A proline in a surface loop is the landmark of this site on glutamine amidotransferase, and a second proline and several charged side chains lie around it. The binder is a helical minibinder of 94 residues. All structures and binding changes described here are computed predictions, with no measurement behind them.

Target sequence: MTASLSAHALPVLILHTGDPNDTLRARHGGYGEQLRAAAGLAPEQAQIVPVFRGERPQAPSAYRAALITGSPAMVTDHEPWSEDTAQWLRTAAAAGLPMFGVCYGHQLLAYALGGEVGDNPAGREVGTQAITLTEAGLNDAMLQGMPEHFPAQTVHMQTLLRLTDGARVLARSAMDPHQLIRWTPTCYSAQFHPEFGAAFLREHLEYYAEPYGREGIDAQARAQAVGDTPQAATLLRRFLRTCAAA

Starting binder: MNANDLFSPGDPDSSAVAQERRAVLIDQLRGALRGGIAGEEILARYQRIIDAWERLAREASPADAETKAEYETHALVSRQAYRRFRELLRRARA

Folding the sequences together gives this model.
């Protein structure tokens, strides 16, 4: 019990890996703050470390959990800060630190643990998409009480091309088989964005409508179909409660 | 060319997973045609999709039979799309 009381004092690390474009950032905040808010953490309960600017977190023992944000960067570009962060994730995983990666963070965690990341053969997934839990997902303690089917906000061009032997697929979408992965009993990641509200995703689609059109995506129709994602929005709080209880 | 011709009611595997995958591939073909993407590139995309699903199926843990079967279904449906689209291209060029 003494160690548990000490863990209640430790902050949650947020590995801040990037931000949206300036227009979206001005209206909705950076990805670090969006993830903190979605996790239900007061500012003093989290440490947001902008690794994409070269800052480095403390050792894993300084934190009770780590969350990893999305980014416009690509894991496959192997930028020095991204490689440094992947190495930190390896050390943290070996130390048993609870971790949850989102989008880019999902991919970076996979890469760090020995999986493979690359372009989604199915193309870009963007919009509010149906997510379906697998049998493993329906039986996972972190997901207890989640409906089998729920909508989630998606924005990604890359995906996991290979998993590790111990990984379990907990959820899928029609375009990506790896929407939610359990890597270890306390390490999870999601390709979808539990932290994005409908307004953010709609504005994203409107902003990128022309380039998405060149990819064959009707961004206007996708923007009109964007909806609320209340079940997905609970995911980070569920993770912290289940895997990193204060 | 009509993206709805990519599959027929008689195509094998009527499971919910297969039907969901077919709907995605139809939507993607419709978008690619609207975007003016060349037929050769569309075939190459289908081949990459097939290769990715087959690799996932080969590497899937035997302990997760549900996931392995799902990968196999995606591969099957993507092969159906490839074969049908190649035929549609041949007919359009004739």
């Amino acid at each position: 019990m003494t160690a548990s009381l000490s863990a209640h004092a430790l902050p949650v690390l947020i590995l801040h890996t990037g931000d949206p474009n300036d227009t979206l950032r001005a209206r909705h905040g950076g990805y670090g703050e969006q993830l903190r808010a979605a996790a239900g953490l007061a500012p003093e309960q989290a440490q947001i470390v902008p690794v994409f600017r070269g800052e480095r977190p403390q050792a894993p023992s300084a934190y009770r959990a780590a969350l990893i944000t999305g980014s416009p960067a690509m894991v496959t570009d192997h930028e020095p800060w991204s490689e440094d962060t992947a190495q930190w994730l390896r050390t943290a995983a070996a130390a048993g630190l609870p971790m949850f990666g989102v989008c880019y963070g999902h991919q970076l965690l996979a890469y760090a643990l020995g999986g493979e990341v690359g372009d989604n053969p199915a193309g870009r997934e963007v919009g509010t998409q149906a997510i379906t839990l697998t049998e493993a997902g329906l039986n996972d303690a972190m997901l207890q009480g989640m409906p089998e089917h729920f909508p989630a906000q998606t924005v990604h061009m890359q995906t996991l091309l290979r998993l590790t032997d111990g990984a379990r697929v907990l959820a899928r979408s029609a375009m990506d088989p790896h929407q939610l992965i359990r890597w270890t009993p306390t390490c999870y990641s999601a390709q979808f964005h539990p932290e994005f509200g409908a307004a953010f995703l709609r504005e994203h689609l409107e902003y990128y409508a022309e380039p998405y059109g060149r990819e064959g995506i009707d961004a206007q129709a996708r923007a009109q179909a964007v909806g609320d994602t209340p079940q997905a929005a609970t995911l980070l709080r569920r993770f912290l409660r289940t895997c990193a209880a204060a | 060319m009509n993206a709805n011709d990519l599959f027929s009611p008689g195509d094998p595997d009527s499971s919910a997973v297969a039907q969901e995958r077919r709907a995605v591939l139809i939507d993607q073909l419709r978008g690619a045609l609207r975007g003016g993407i060349a037929g050769e590139e569309i075939l190459a995309r289908y081949q990459r999709i097939i290769d990715a699903w087959e690799r996932l199926a080969r590497e899937a843990s035997p302990a997760d039979a549900e996931t392995k079967a799902e990968y196999e279904t995606h591969a099957l449906v993507s092969r159906q799309a490839y074969r049908r689209f190649r035929e549609l291209l041949r007919r359009a060029r004739a």

Each mutant is made from and compared with the reference, the best design so far. Mutations are always in the binder, and residues numbered above 94 are always the target's.

Suppose W to Y at position 53 were present, replacing a helix 2 ring that rests on target P177. Would this make a poorer binder? No, a far better one is predicted, and it becomes the reference. Y53 lies against P121 and hydrogen bonds to the A122 backbone, so its hydroxyl-tipped ring probably suits this loop better. Elsewhere, binder V24, R34 and R45 gain contacts with M175, D218 and E215, respectively.

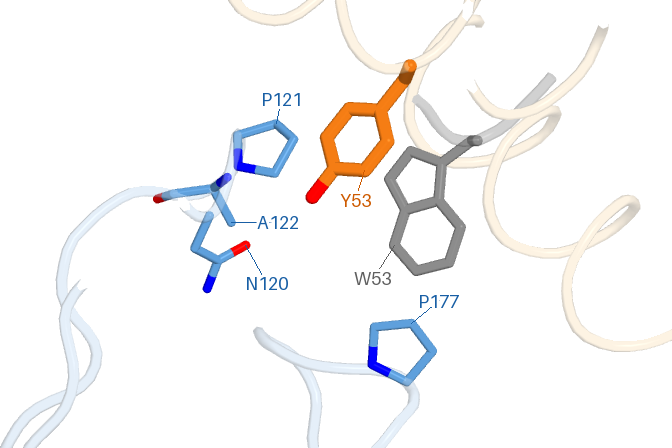
W to Y at position 53, with the old side chain gray, the new one orange, and target N120, P121, A122 and P177 blue. Only one of the repeated predictions is pictured each time, with dashes for its possible hydrogen bonds; the text counts only contacts that most of the models share.

Were the binder to carry R to E at position 45 and E to Q at position 70, how would it fare? R45 in helix 2 hydrogen bonds to the target's E215 backbone, while E70 in helix 3 pairs with R172 and touches P177. The mutant is predicted to fare far worse. It has no reliable pose, so contacts cannot show which mutation is responsible.

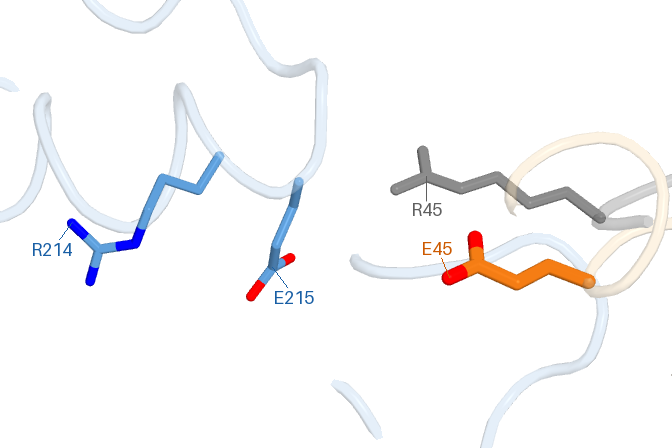
R to E at position 45, laid onto the reference pose, near target R214 and E215.

How does binding shift, if at all, with T to S at position 67 and E to P at position 70? In helix 3, T67 grazes target V169 and H178, and E70 makes the R172 salt bridge. Predicted binding hardly shifts, and the reference stays. S67 hydrogen bonds to H178, and P70 only brushes P177. The bridge appears dispensable, though a new one between binder E66 and target R168 may compensate.

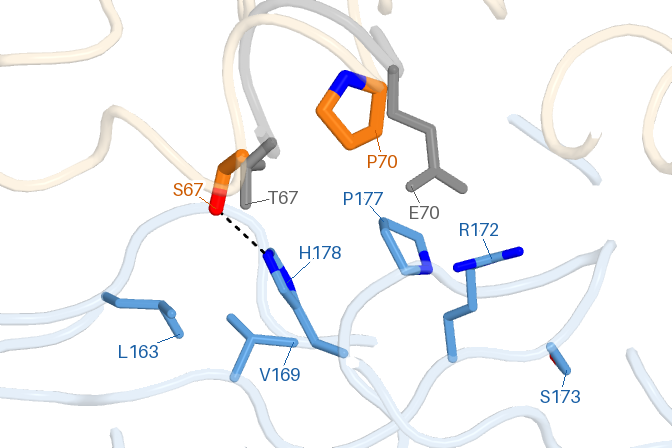
T to S at position 67 and E to P at position 70, near target R172, P177 and H178.

Keep, cut or indifferent: D to L at position 27 with E to Q at position 70, replacing acids paired with target R222 and R172? Cut, as modelled binding worsens greatly. The binder takes a different pose, with L27 in helix 1 finding no steady partner and Q70 skimming the target's S61 and A62. Losing both salt bridges at once may unsettle the original placement.

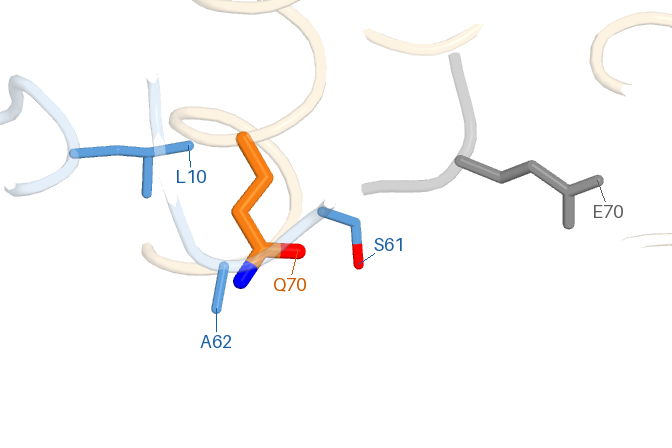
E to Q at position 70, with the reference laid onto the mutant's pose, near target L10, S61 and A62.

What would you expect from V to H at position 24 with Y to W at position 53? V24 in helix 1 sits against target A174 and M175, and Y53 holds P121 and A122. Expect much weaker binding. H24 still meets M175 and W53 meets P121, but position 53 loses its backbone hydrogen bond. That fits the earlier preference for tyrosine, although H24 may share the blame.

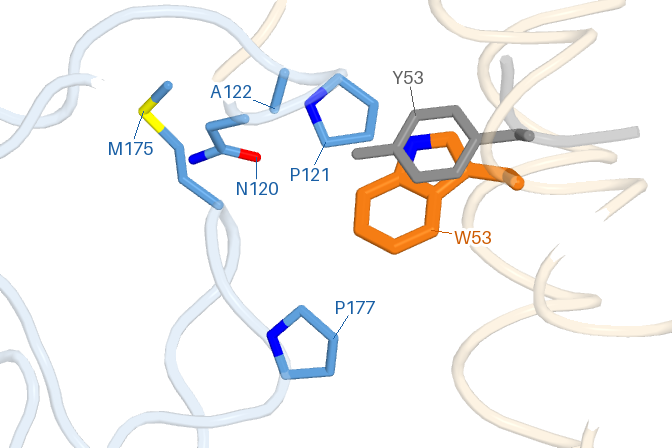
Y to W at position 53, near target P121, A122, M175 and P177.

Does a mutant with R to E at position 34 and Y to N at position 71 bind less or more avidly? R34 in helix 1 pairs with target D218, while Y71 in helix 3 covers P177 and hydrogen bonds to the L161 backbone. The prediction is far less avidly. E34 has no lasting contact, and N71 scarcely reaches P177. Charge repulsion and the missing ring could both contribute.

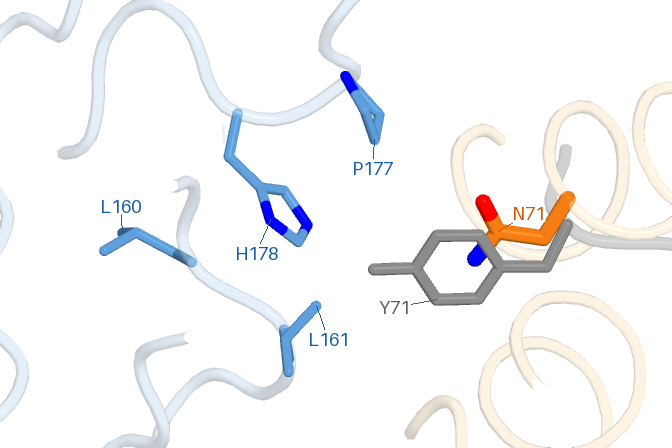
Y to N at position 71, near target L160, L161, P177 and H178.

Suppose R to V at position 45 and E to V at position 70 replaced the partners of target E215 and R172. Would the binder be poorer? Yes, far poorer by prediction, with no dependable pose to inspect. Since position 70 has tolerated proline, suspicion falls on losing R45, whose reach valine lacks, but that mutation is not isolated.

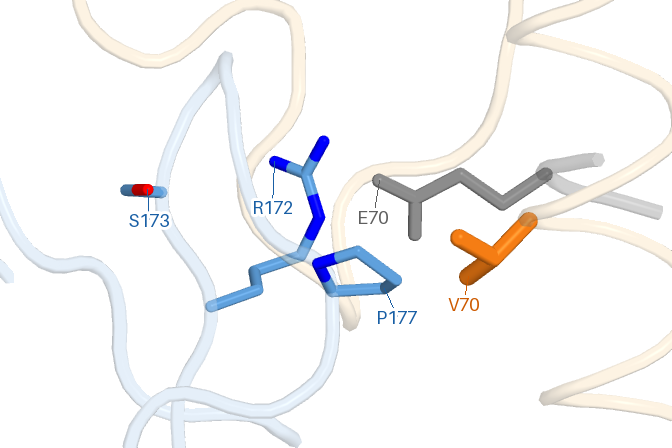
E to V at position 70, laid onto the reference pose, near target R172, S173 and P177.

How would the binder fare with I to G at position 37 and L to I at position 56? Loop residue I37 skims target R214 through G216, and L56 in helix 2 leans on L161. It is predicted to fare worse. G37 makes no steady contact, I56 touches P121 and L161, and binder R45 and Y71 lose their hydrogen bonds to the target backbone. A looser loop or altered branching may shift the helices.

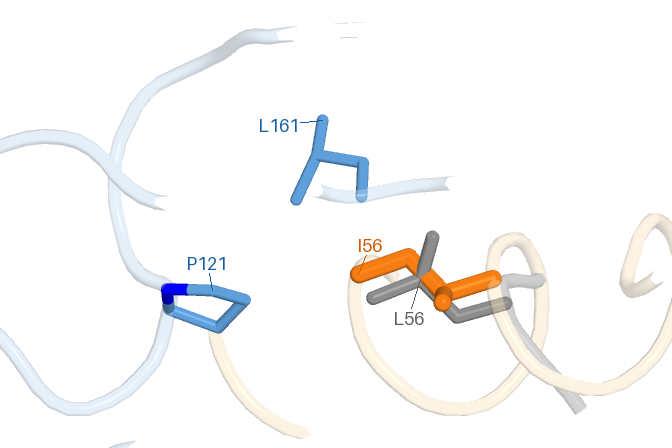
L to I at position 56, near target P121 and L161.

Which way, if any, does binding shift with E to K at position 20 and G to T at position 35, where helix 1 lightly touches target A174 and G213? Computed binding shifts downward. K20 hydrogen bonds to T132, and T35 meets G213 and G216. However, binder Y53 loses its bond to A122, which may outweigh these gains.

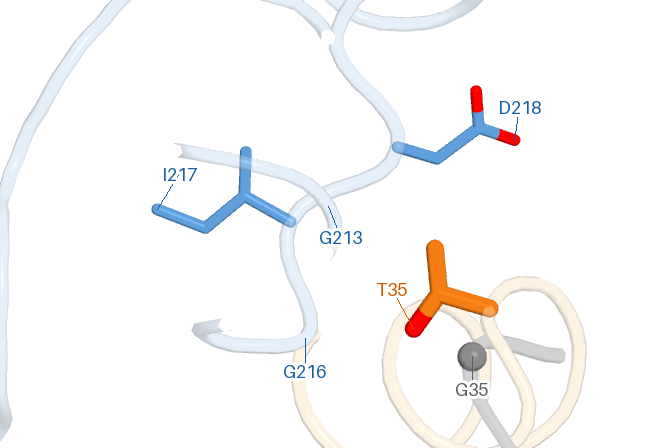
G to T at position 35, near target G213, G216, I217 and D218.

What is the call on E to D at position 20 with Q to I at position 28? In helix 1, E20 grazes target A174 and Q28 hydrogen bonds to the A122 backbone. Cut, since predicted binding is far worse. No trustworthy pose emerges, but isoleucine's side chain cannot make glutamine's hydrogen bond, which is a plausible cause.

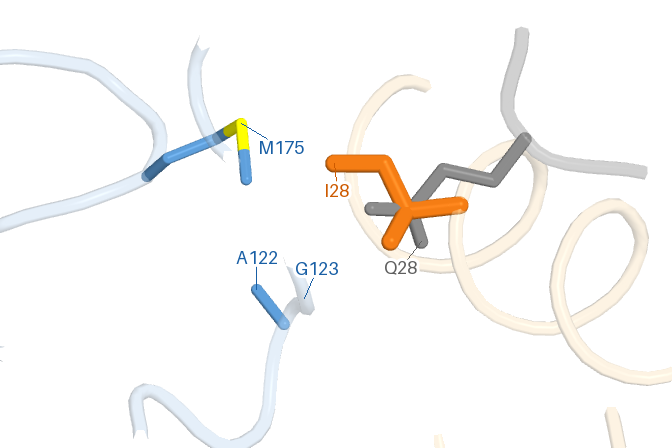
Q to I at position 28, near target A122, G123 and M175.

What should E to D at position 20 and E to D at position 70 do, shortening the acids beside target A174 and R172? Next to nothing is predicted, and the reference stands. D20 still grazes A174, D70 gives up the salt bridge, and binder T67 gains a hydrogen bond to H178. Tolerance of D20 here points to I28 as the previous mutant's problem.

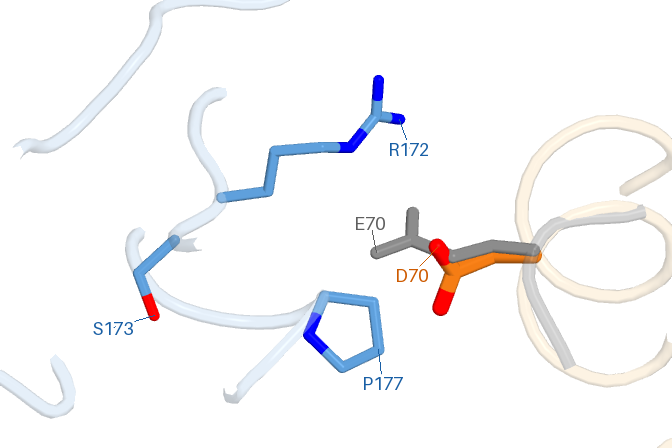
E to D at position 70, near target R172, S173 and P177.

Is binding less or more avid with E to Y at position 20 alone, where glutamate just reaches target A174? It is predicted to be far less avid. Y20 settles against A174, and the contacts do not explain the loss. With aspartate tolerated and the lysine mutant worse, an acid may be preferred this close to target R172.

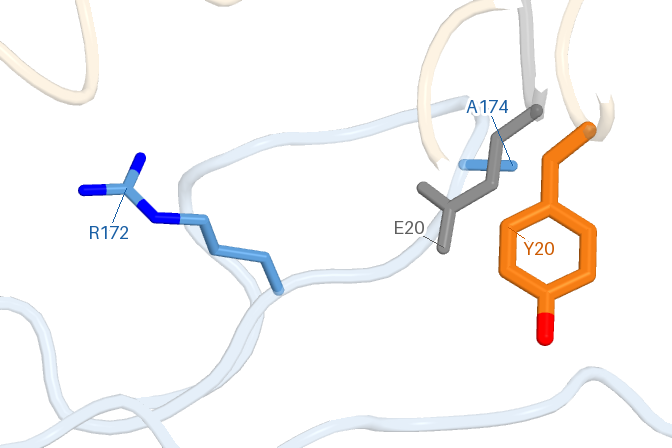
E to Y at position 20, near target R172 and A174.

Suppose D to H at position 64 and E to F at position 70 were present, replacing a loop residue that brushes target L163 and the partner of R172. Would the binder be poorer? No, it is predicted to be better, and it becomes the reference. H64 lies against L163 and D165 and hydrogen bonds to the T164 and A167 backbones. F70 spreads over A174, D176 and P177. Rings may fit better than acids beside the target's aspartates, though neither mutation can take sole credit.

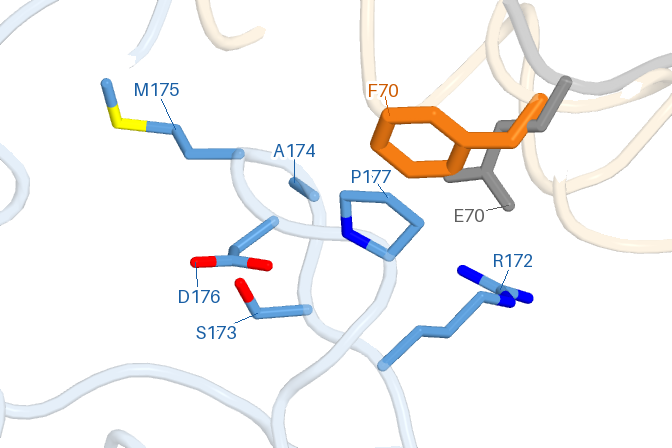
E to F at position 70, near target R172, A174, D176 and P177.

Were the binder to carry D to W at position 27, replacing the salt bridge partner of target R222, how would it fare? Its predicted binding is on par with the reference, which is retained. W27 rests against R222, so packing probably substitutes for the charge pair.

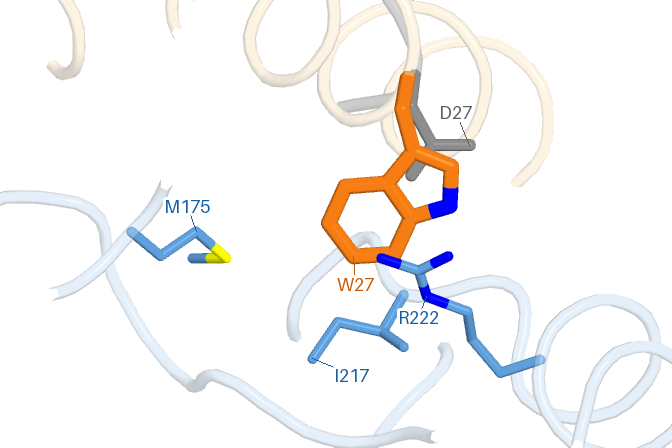
D to W at position 27, near target M175, I217 and R222.

Does binding shift with R to F at position 21 and I to D at position 37? R21 in helix 1 makes glancing contact with target A122, as I37 does with R214 through G216. Modelled binding shifts upward, and both mutations enter the reference. F21 presses on A122, while D37 has no stable partner. Binder R45 leaves E215 to bond with the A122 backbone as Y53 releases it. The ring plausibly suits alanine's nonpolar surface, but its effect is not isolated.

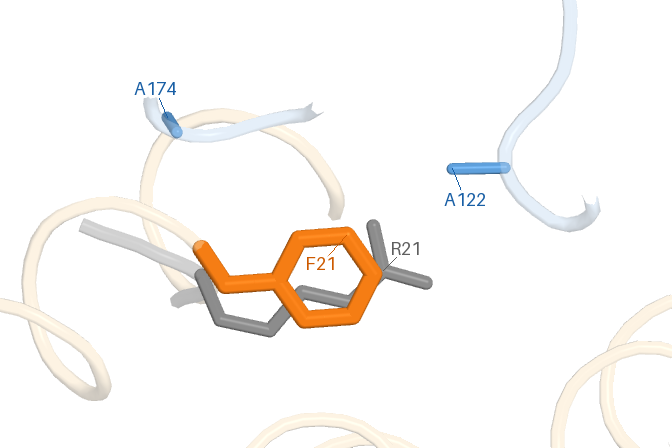
R to F at position 21, near target A122 and A174.

Keep, cut or indifferent: S to K at position 61 with F to W at position 70? The binder's loop residue S61 hydrogen bonds to target D165, and F70 covers R172, A174, D176 and P177. Indifferent, as predicted binding is flat, and the reference stays. K61 forms a salt bridge with D165, while W70 bonds to the S173 backbone and lies across M175 through P177. Binder E20 loses its contacts with R172 and A174, so gains and losses may cancel.

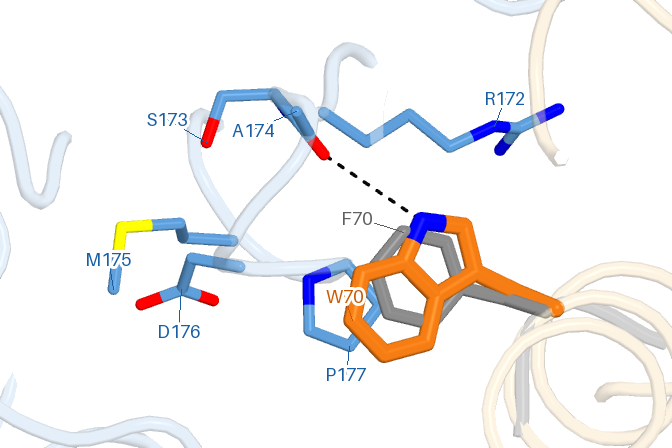
F to W at position 70, near target R172 through P177.

What would you expect from R to V at position 34, removing the partner of target D218? Expect essentially no change, which leaves the reference in place. V34 makes no consistent contact, so this salt bridge seems dispensable. That suggests the earlier mutant at positions 34 and 71 suffers from losing Y71 or from reversing the charge.

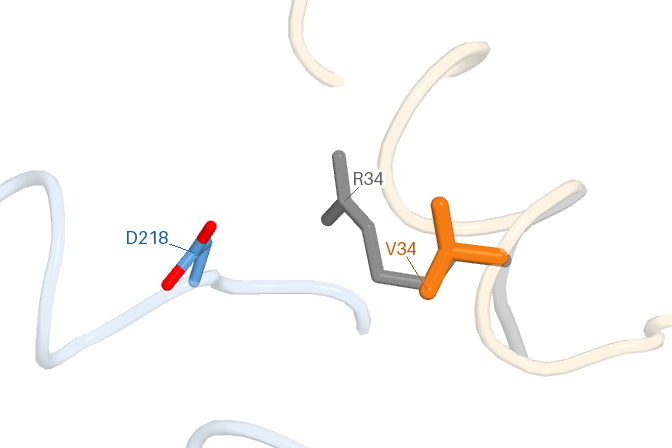
R to V at position 34, near target D218.

The best design overall carries R to F at position 21, I to D at position 37, W to Y at position 53, D to H at position 64 and E to F at position 70. Its interface is confidently modelled, and it is predicted to bind far better than the start.

Final binder: MNANDLFSPGDPDSSAVAQEFRAVLIDQLRGALRGGDAGEEILARYQRIIDAYERLAREASPAHAETKAFYETHALVSRQAYRRFRELLRRARA

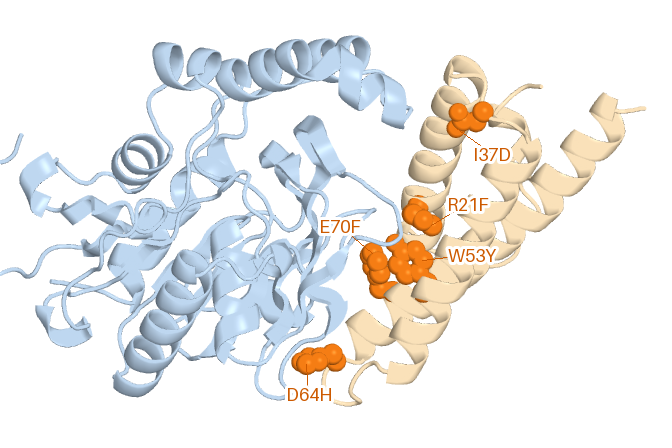
The final complex, with the target pale blue, the binder pale orange and side chains that differ from the start as orange spheres.

What, then, does this target want from a binder? The predictions favor rings laid against its loops, supported by hydrogen bonds to their backbone. The clearest case is tyrosine over tryptophan at binder position 53, beside target P121. Paired mutations also support F21 on A122, H64 along L163 to A167, and phenylalanine or tryptophan at position 70 over P177. With the same caveat, they favor keeping the hydrogen bond donors Q28 and R45 near A122, the small nonpolar V24 on M175, and Y71 between L161 and P177.

Individual salt bridges from binder positions 27, 34 and 70 appear replaceable, while position 20 does best with an acid. The predictions argue against tyrosine at position 20, against neutralizing positions 27 and 70 together, and against the combinations that reverse the charge at position 20, 34 or 45.